# Designing a minibinder for an L7Ae family ribosomal protein

The target is an L7Ae/L30e/S12e/Gadd45 family ribosomal protein from Bacillota.

Target sequence: MVNKIYSMIGIANRAGYLKVGETACVNAIKKNKAKIVLIADDASFNTKKKFVNMCNSKNIAFKIFGKKDEIGYSIGKSSISILAVCNNEFLNGFLKLFDGVSPENN

Starting binder: SKRVVRKIIQEVARALLEAGDDPEAWEEAIQDVVAELVRRGVSPEDIREAVRLVREDMRRLLEAFEEEEEEEEEEQ

Co-folded model of the target and the binder:
Amino acid sequence: MVNKIYSMIGIANRAGYLKVGETACVNAIKKNKAKIVLIADDASFNTKKKFVNMCNSKNIAFKIFGKKDEIGYSIGKSSISILAVCNNEFLNGFLKLFDGVSPENN
Amino acid sequence: SKRVVRKIIQEVARALLEAGDDPEAWEEAIQDVVAELVRRGVSPEDIREAVRLVREDMRRLLEAFEEEEEEEEEEQ
Repeated sequence: MVNKIYSMIGIANRAGYLKVGETACVNAIKKNKAKIVLIADDASFNTKKKFVNMCNSKNIAFKIFGKKDEIGYSIGKSSISILAVCNNEFLNGFLKLFDGVSPENN
Repeated sequence: SKRVVRKIIQEVARALLEAGDDPEAWEEAIQDVVAELVRRGVSPEDIREAVRLVREDMRRLLEAFEEEEEEEEEEQ
């Protein structure tokens, strides 16, 4: 289950649908290209707060998930705290995957 | 071409989003997309390259999970 989310992050990157890292994600959010922002669970408190506030201000979906090292590995990089998905079909796909990870969502 | 390969990867990724959660279901989704692309006359070379890249990533990520768990167990 968790592995499918990481695999889809890797595939989304190959498809050209990701912006990776804080600078790229800030720009994607400001330009309204970011559809959903993925924030590593072990990102610093300041990083989480910054991006949660930005996403809330722009009414952009976000999810806190995974570990920096695993997210980075999924796209062939070292440690990645933040990425933005910039495609509507993958927005819907990631939301569905996260809903399946949290089955008692009432 | 690289653009065609990327478009094929996009179609494979969409099918994988809808597939079940196990590697066998993922492989079936890939084969269904490949069959459809062949019927549409998409270049076999572009299909092969796209599928190779997707399978390489999926295999690498699955093995990384298992290898990390096995390495911890082997250090007894």

Every structure and binding outcome here is a computed prediction, not a measurement.

## 1. L17K and E56D

Q: What do replacements L17K and E56D do to the starting binder?

A: Predicted binding is much weaker, and the variant cannot be placed reliably. Binder Leu17 lies against target Met8, Phe90 and Gly93, a nonpolar patch that probably suits charged lysine poorly. Binder Glu56, shortened alongside it, only grazes target Arg14. The start remains the incumbent, our best design so far.

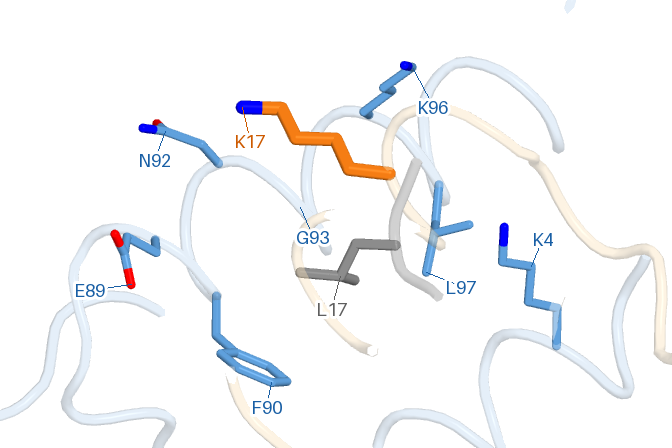
L17K on the earlier pose near target Glu89, Phe90 and Gly93, with the old side chain gray, the new orange and target residues blue. Only one of the repeated predictions is pictured each time, with dashes for its possible hydrogen bonds; the description keeps to bonds found in a majority of the models.

## 2. I9P and R60S

Q: How does the binder fare with I9P and R60S?

A: It is far less likely to bind, by the model, and has no dependable pose. Proline may distort the first helix where binder Ile9 meets target Arg14 and Ala15. Serine is probably too short to reproduce binder Arg60's hydrogen bond to the target's Tyr73 backbone.

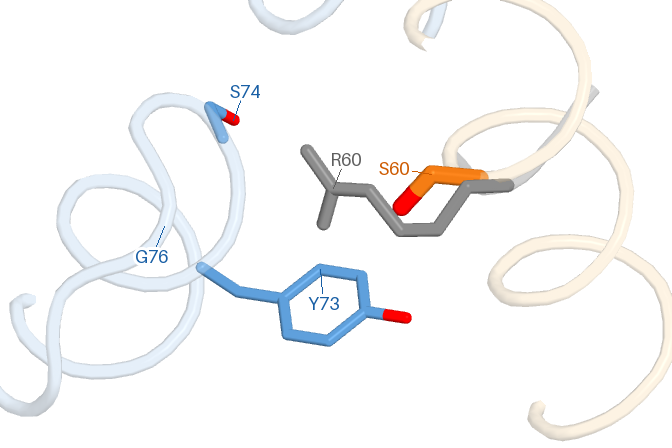
R60S on the earlier pose, beside target Tyr73, Ser74 and Gly76.

## 3. L16Q and R60M

Q: What follows from L16Q with R60M?

A: The predicted effect is strongly negative, leaving the pose uncertain. Glutamine puts a polar group where binder Leu16 touches target Met8, and methionine lacks Arg60's hydrogen-bonding tip. Either loss could matter.

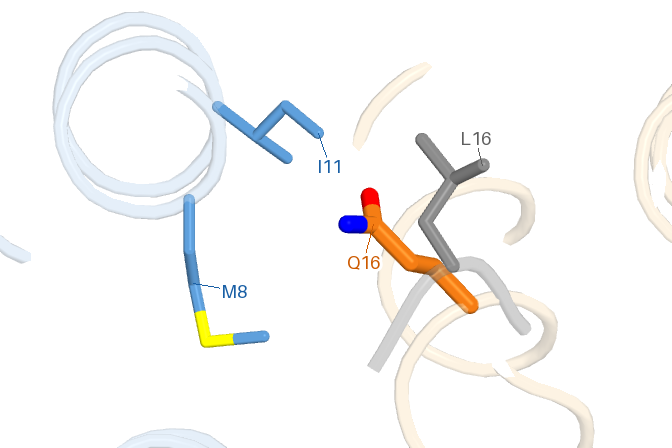
L16Q near target Met8 and Ile11.

## 4. L17M and V54S

Q: And if the replacements are L17M and V54S?

A: This variant is expected to be a much weaker binder, with no trustworthy placement. Methionine keeps binder position 17 nonpolar, and binder Val54 only brushes target Ile11, so the contacts explain little. Serine might loosen the binder's own core.

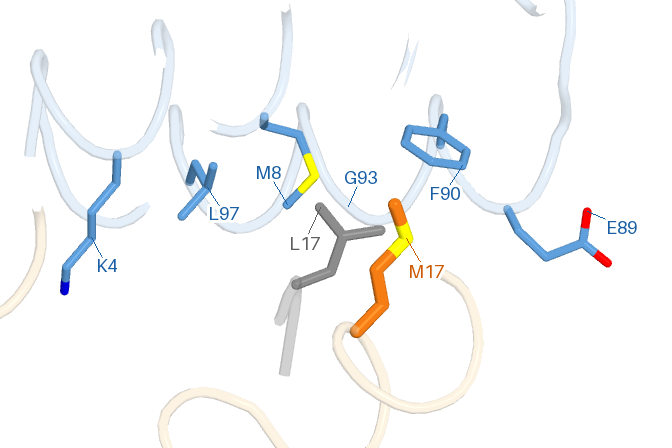
L17M among target Met8, Phe90 and Gly93.

## 5. D57S and A64L

Q: Where do D57S and A64L take the design?

A: Predicted binding is stronger, and this becomes the incumbent. Binder position 57 trades a salt bridge with target Arg14 for a hydrogen bond. Binder Leu64 holds no consistent contact, whereas alanine touched target Tyr73. These contacts do not explain the gain, though both new residues generally suit helices better than aspartate does.

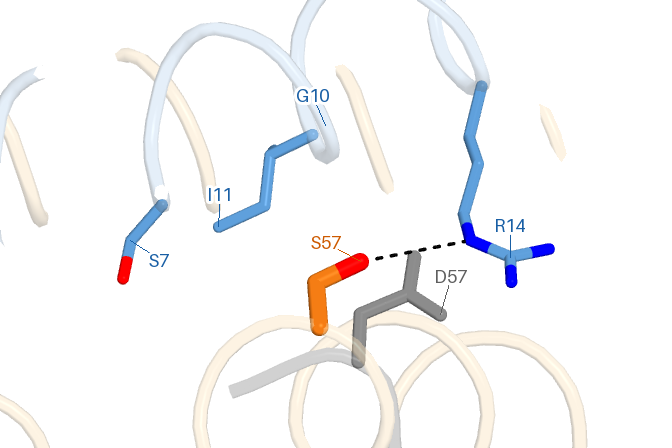
D57S beside target Gly10, Ile11 and Arg14.

## 6. L16W and W26Y

Q: What happens with L16W and W26Y?

A: The predicted effect is negative. Binder Trp16 spreads across target Lys4, Ser7, Met8 and Ile11, but the backbone hydrogen bonds from binder positions 16 and 19 to Lys4 disappear, as does position 26's contact with it. The broader coverage may not repay those losses.

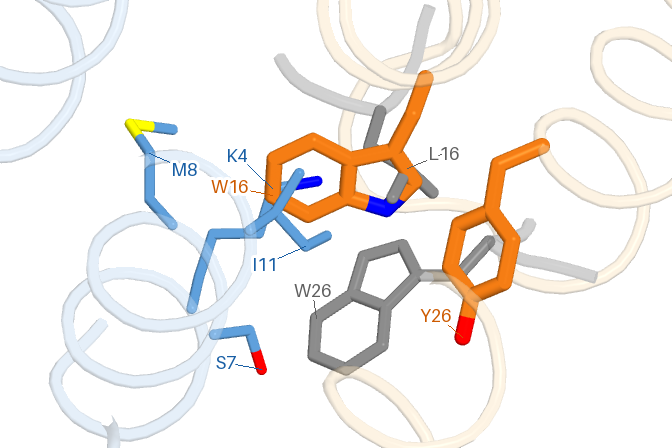
L16W and W26Y near target Lys4, Ser7, Met8 and Ile11.

## 7. L53V and L61M

Q: How do L53V and L61M compare with the incumbent?

A: They give weaker predicted binding. Binder Val53 still touches target Arg14, while binder Met61 keeps target Tyr6 and Ser7 and adds Ser74. The contacts offer no clear cause; valine's lower helix preference and methionine's flexibility are possibilities.

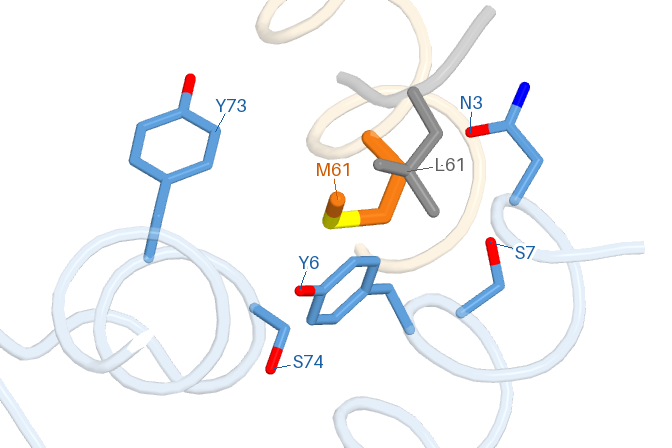
L61M near target Tyr6, Ser7 and Ser74.

## 8. D21A and E67R

Q: What comes of D21A with E67R?

A: The design is more likely to bind, by the model, and both replacements carry forward. Binder loop position 21 gives up a salt bridge to target Lys4, and binder Arg67 grazes target Tyr73. The pose shifts, bringing binder Leu16 against target Ile11 and Leu17 against Glu89. That reseating may supply the benefit.

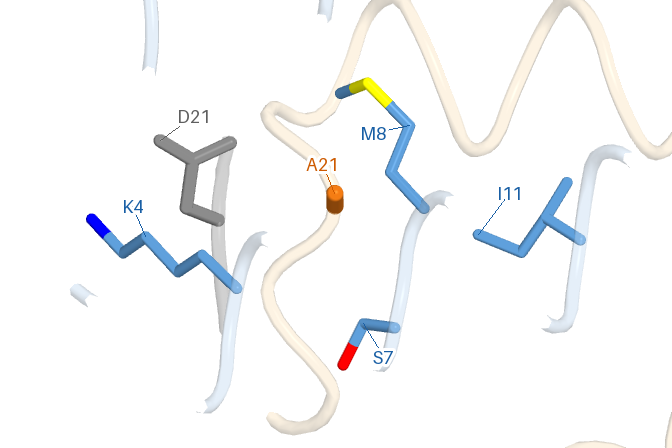
D21A, with the old binder on the new pose, near target Lys4, Ser7 and Met8.

## 9. A21I and D22N

Q: What is the effect of A21I and D22N?

A: Predicted binding is far weaker. Binder Ile21 presses against target Lys4, Ser7 and Met8, while Asn22 finds no lasting partner. Elsewhere, binder Leu53 loses its backbone hydrogen bond to target Arg14. Added bulk in the loop may disturb the seating.

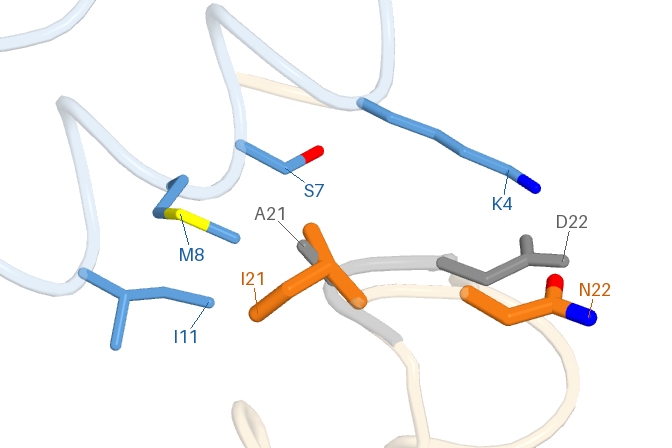
A21I and D22N near target Lys4, Ser7 and Met8.

## 10. E63D and L64F

Q: How does the model judge E63D with L64F?

A: It expects a much weaker binder. Binder Glu63 hydrogen-bonds to target Tyr73, which the shorter aspartate apparently cannot reach. In the incumbent, binder Leu64 now rests against target Tyr6, Glu70 and Tyr73; phenylalanine loses Tyr6.

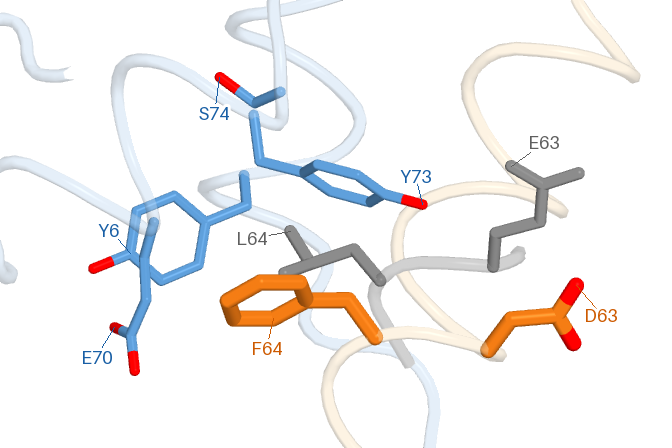
L64F and E63D near target Tyr6, Glu70 and Tyr73.

## 11. I9V and F65W

Q: What about I9V together with F65W?

A: The predicted effect is large and negative. Binder Val9 still meets target Arg14, and binder Trp65 still meets target Asn3. With the same partners retained, the contacts leave this drop unexplained.

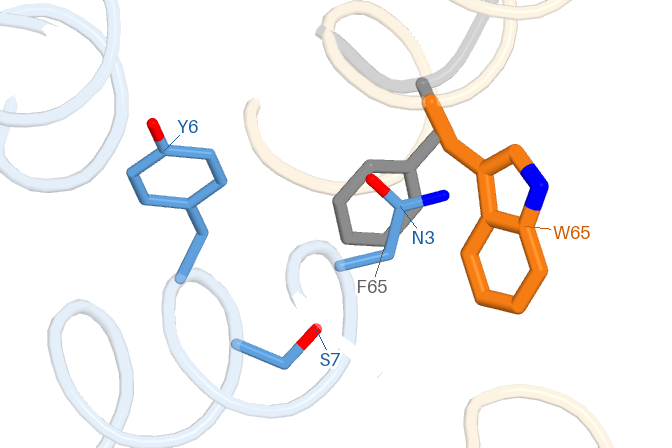
F65W beside target Asn3, Tyr6 and Ser7.

## 12. L64I and E68Q

Q: Which way do L64I and E68Q move the prediction?

A: Toward much weaker binding. Binder Gln68 turns a like-charge encounter with target Glu70 into a hydrogen bond, which looks helpful. But binder Ile64 exchanges target Tyr6 for Ser74. Phenylalanine also lost Tyr6, hinting that leucine's shape fits here.

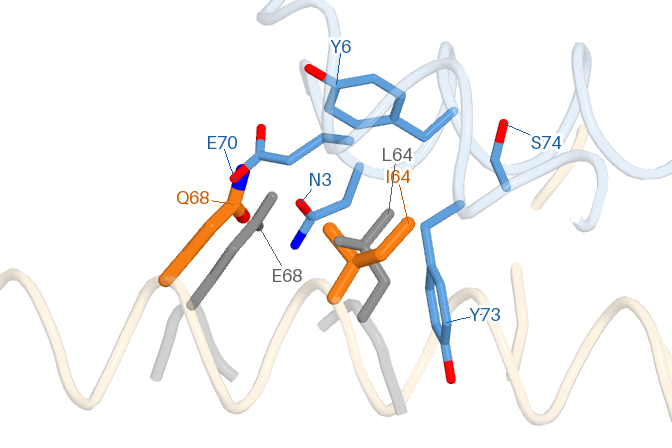
L64I and E68Q near target Tyr6, Glu70 and Ser74.

## 13. A13E and S57K

Q: What results from A13E and S57K?

A: The variant is far less likely to bind, by the model, and its position is unresolved. Binder Ala13 sits near target Ile11, Ala15 and Phe90, probably an awkward place for glutamate. Binder Lys57 would bring positive charge toward target Arg14, serine's hydrogen-bond partner.

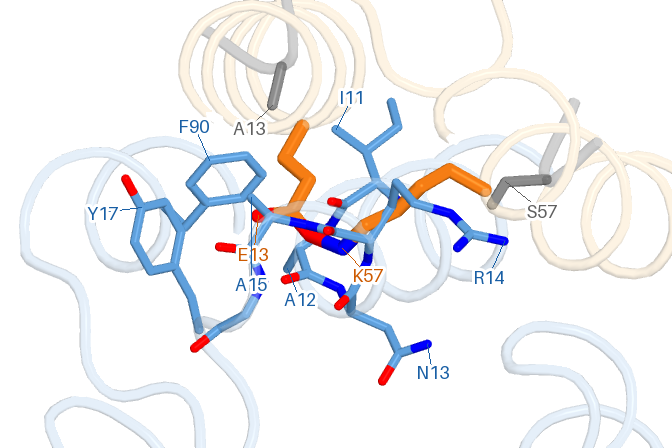
A13E and S57K on the earlier pose, near target Ile11, Arg14, Ala15 and Phe90.

## 14. L17Q and G20S

Q: How do L17Q and G20S turn out?

A: Predicted binding falls sharply. Binder Gln17 hydrogen-bonds to the target's Phe90 backbone and Ser20 skims target Lys4, but the pose moves and binder Leu53's backbone bond to target Arg14 breaks. As with lysine, a polar residue at 17 may suit this patch poorly.

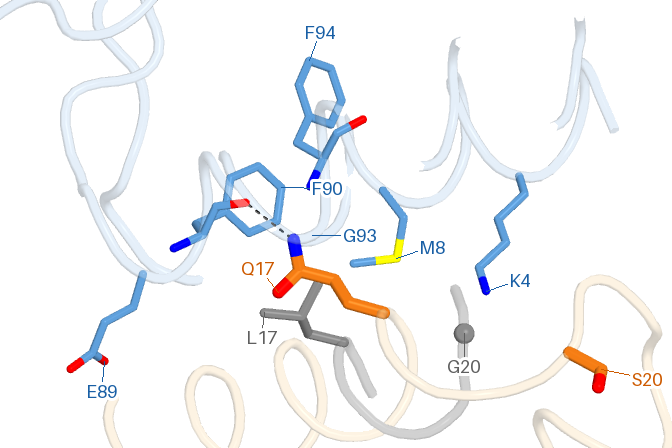
L17Q and G20S near target Lys4, Met8 and Phe90.

## 15. L17M and M58L

Q: What does L17M do when paired with M58L?

A: The predicted effect is positive, giving a new incumbent. Binder Met17 keeps target Met8, Glu89 and Phe90 and adds Gly93. Binder Leu58 reaches target Ile11, which methionine did not steadily touch. Fuller nonpolar packing plausibly helps. L17M fared badly in step 4, so its companion replacement or the surrounding design seems to matter.

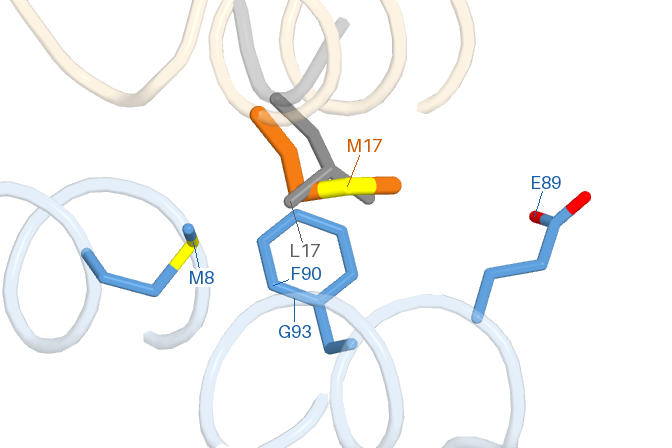
L17M among target Met8, Glu89, Phe90 and Gly93.

## 16. E56R and S57P

Q: Where does the design stand after E56R and S57P?

A: It is expected to be a far weaker binder, without a credible pose. Binder Glu56 and Ser57 hold target Arg14 through a salt bridge and a hydrogen bond. Arginine reverses the charge, while proline removes the hydroxyl and may kink the third helix.

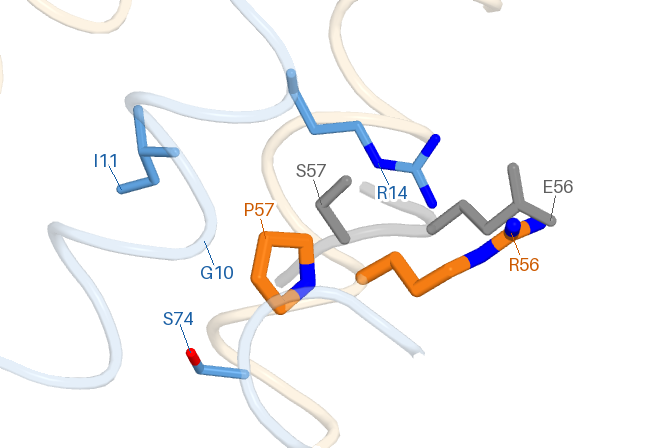
S57P and E56R near target Ile11 and Arg14.

## 17. Q10R and L16G

Q: What is predicted for Q10R with L16G?

A: Weaker binding. Binder Arg10 keeps the hydrogen bond to the target's Ala15 backbone and adds one to target Tyr17. However, binder Gly16 loses target Ile11, and binder Ala21 and Asp22 lose their contacts with target Ser7 and Lys4. The missing leucine is a plausible cause.

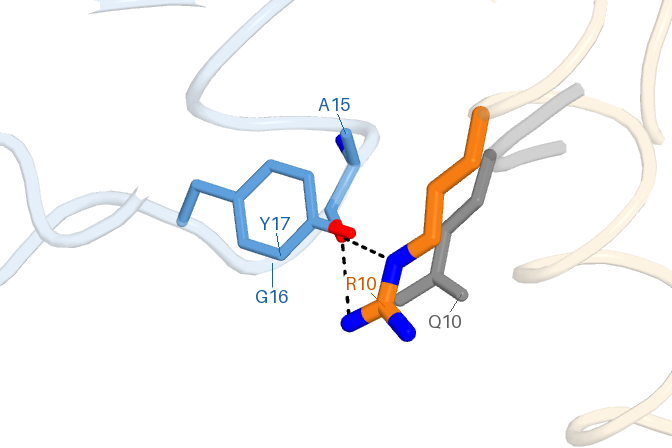
Q10R beside target Ala15, Gly16 and Tyr17.

## 18. S57D and L61G

Q: What do S57D and L61G bring?

A: Predicted binding is much weaker. Binder Asp57 restores the salt bridge to target Arg14, but Gly61 gives up leucine's packing against target Ser7, Gly10 and Ser74, and the pose shifts. Glycine may both leave a cavity and loosen the helix.

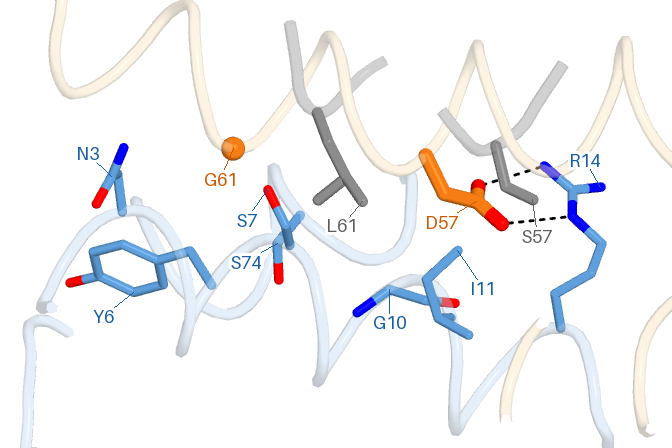
S57D and L61G near target Ser7, Gly10, Arg14 and Ser74.

## What the target wants

The best design comes from step 15 and carries L17M, D21A, D57S, M58L, A64L and E67R. Its interface is confidently modelled, and it is expected to be a far stronger binder than the start.

Final binder: SKRVVRKIIQEVARALMEAGADPEAWEEAIQDVVAELVRRGVSPEDIREAVRLVRESLRRLLELFEREEEEEEEEQ

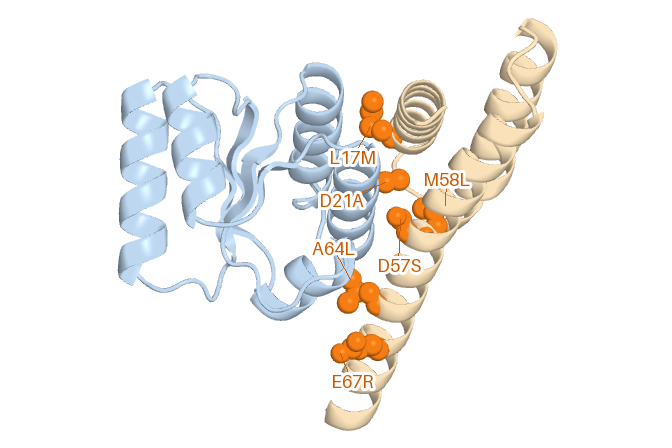
The final complex, with the target pale blue, the binder pale orange and side chains changed from the start as orange spheres.

Replacements came in pairs, so individual preferences are inferences. The predictions favor nonpolar binder side chains over target Met8, Ile11 and Phe90: leucine at 16 and 58, methionine or leucine at 17, and small alanines nearby at 13 and 21. Around target Arg14, they favor binder Ile9, Leu53, Glu56 and Ser57. Binder Gln10 hydrogen-bonds to the target's Ala15 backbone, and binder Arg14 pairs with target Glu89.

Along the binder's third helix, the predictions favor Leu61 against target Ser7, Gly10 and Ser74, Leu64 against Tyr6 and Tyr73, and long polar Arg60 and Glu63 at Tyr73. They disfavor proline or glycine at helical contact positions, polar residues at binder positions 13, 16 and 17, bulk at 21, and positive charge at 56 or 57. An extra hydrogen bond or salt bridge is no assurance of stronger predicted binding when packing is lost elsewhere.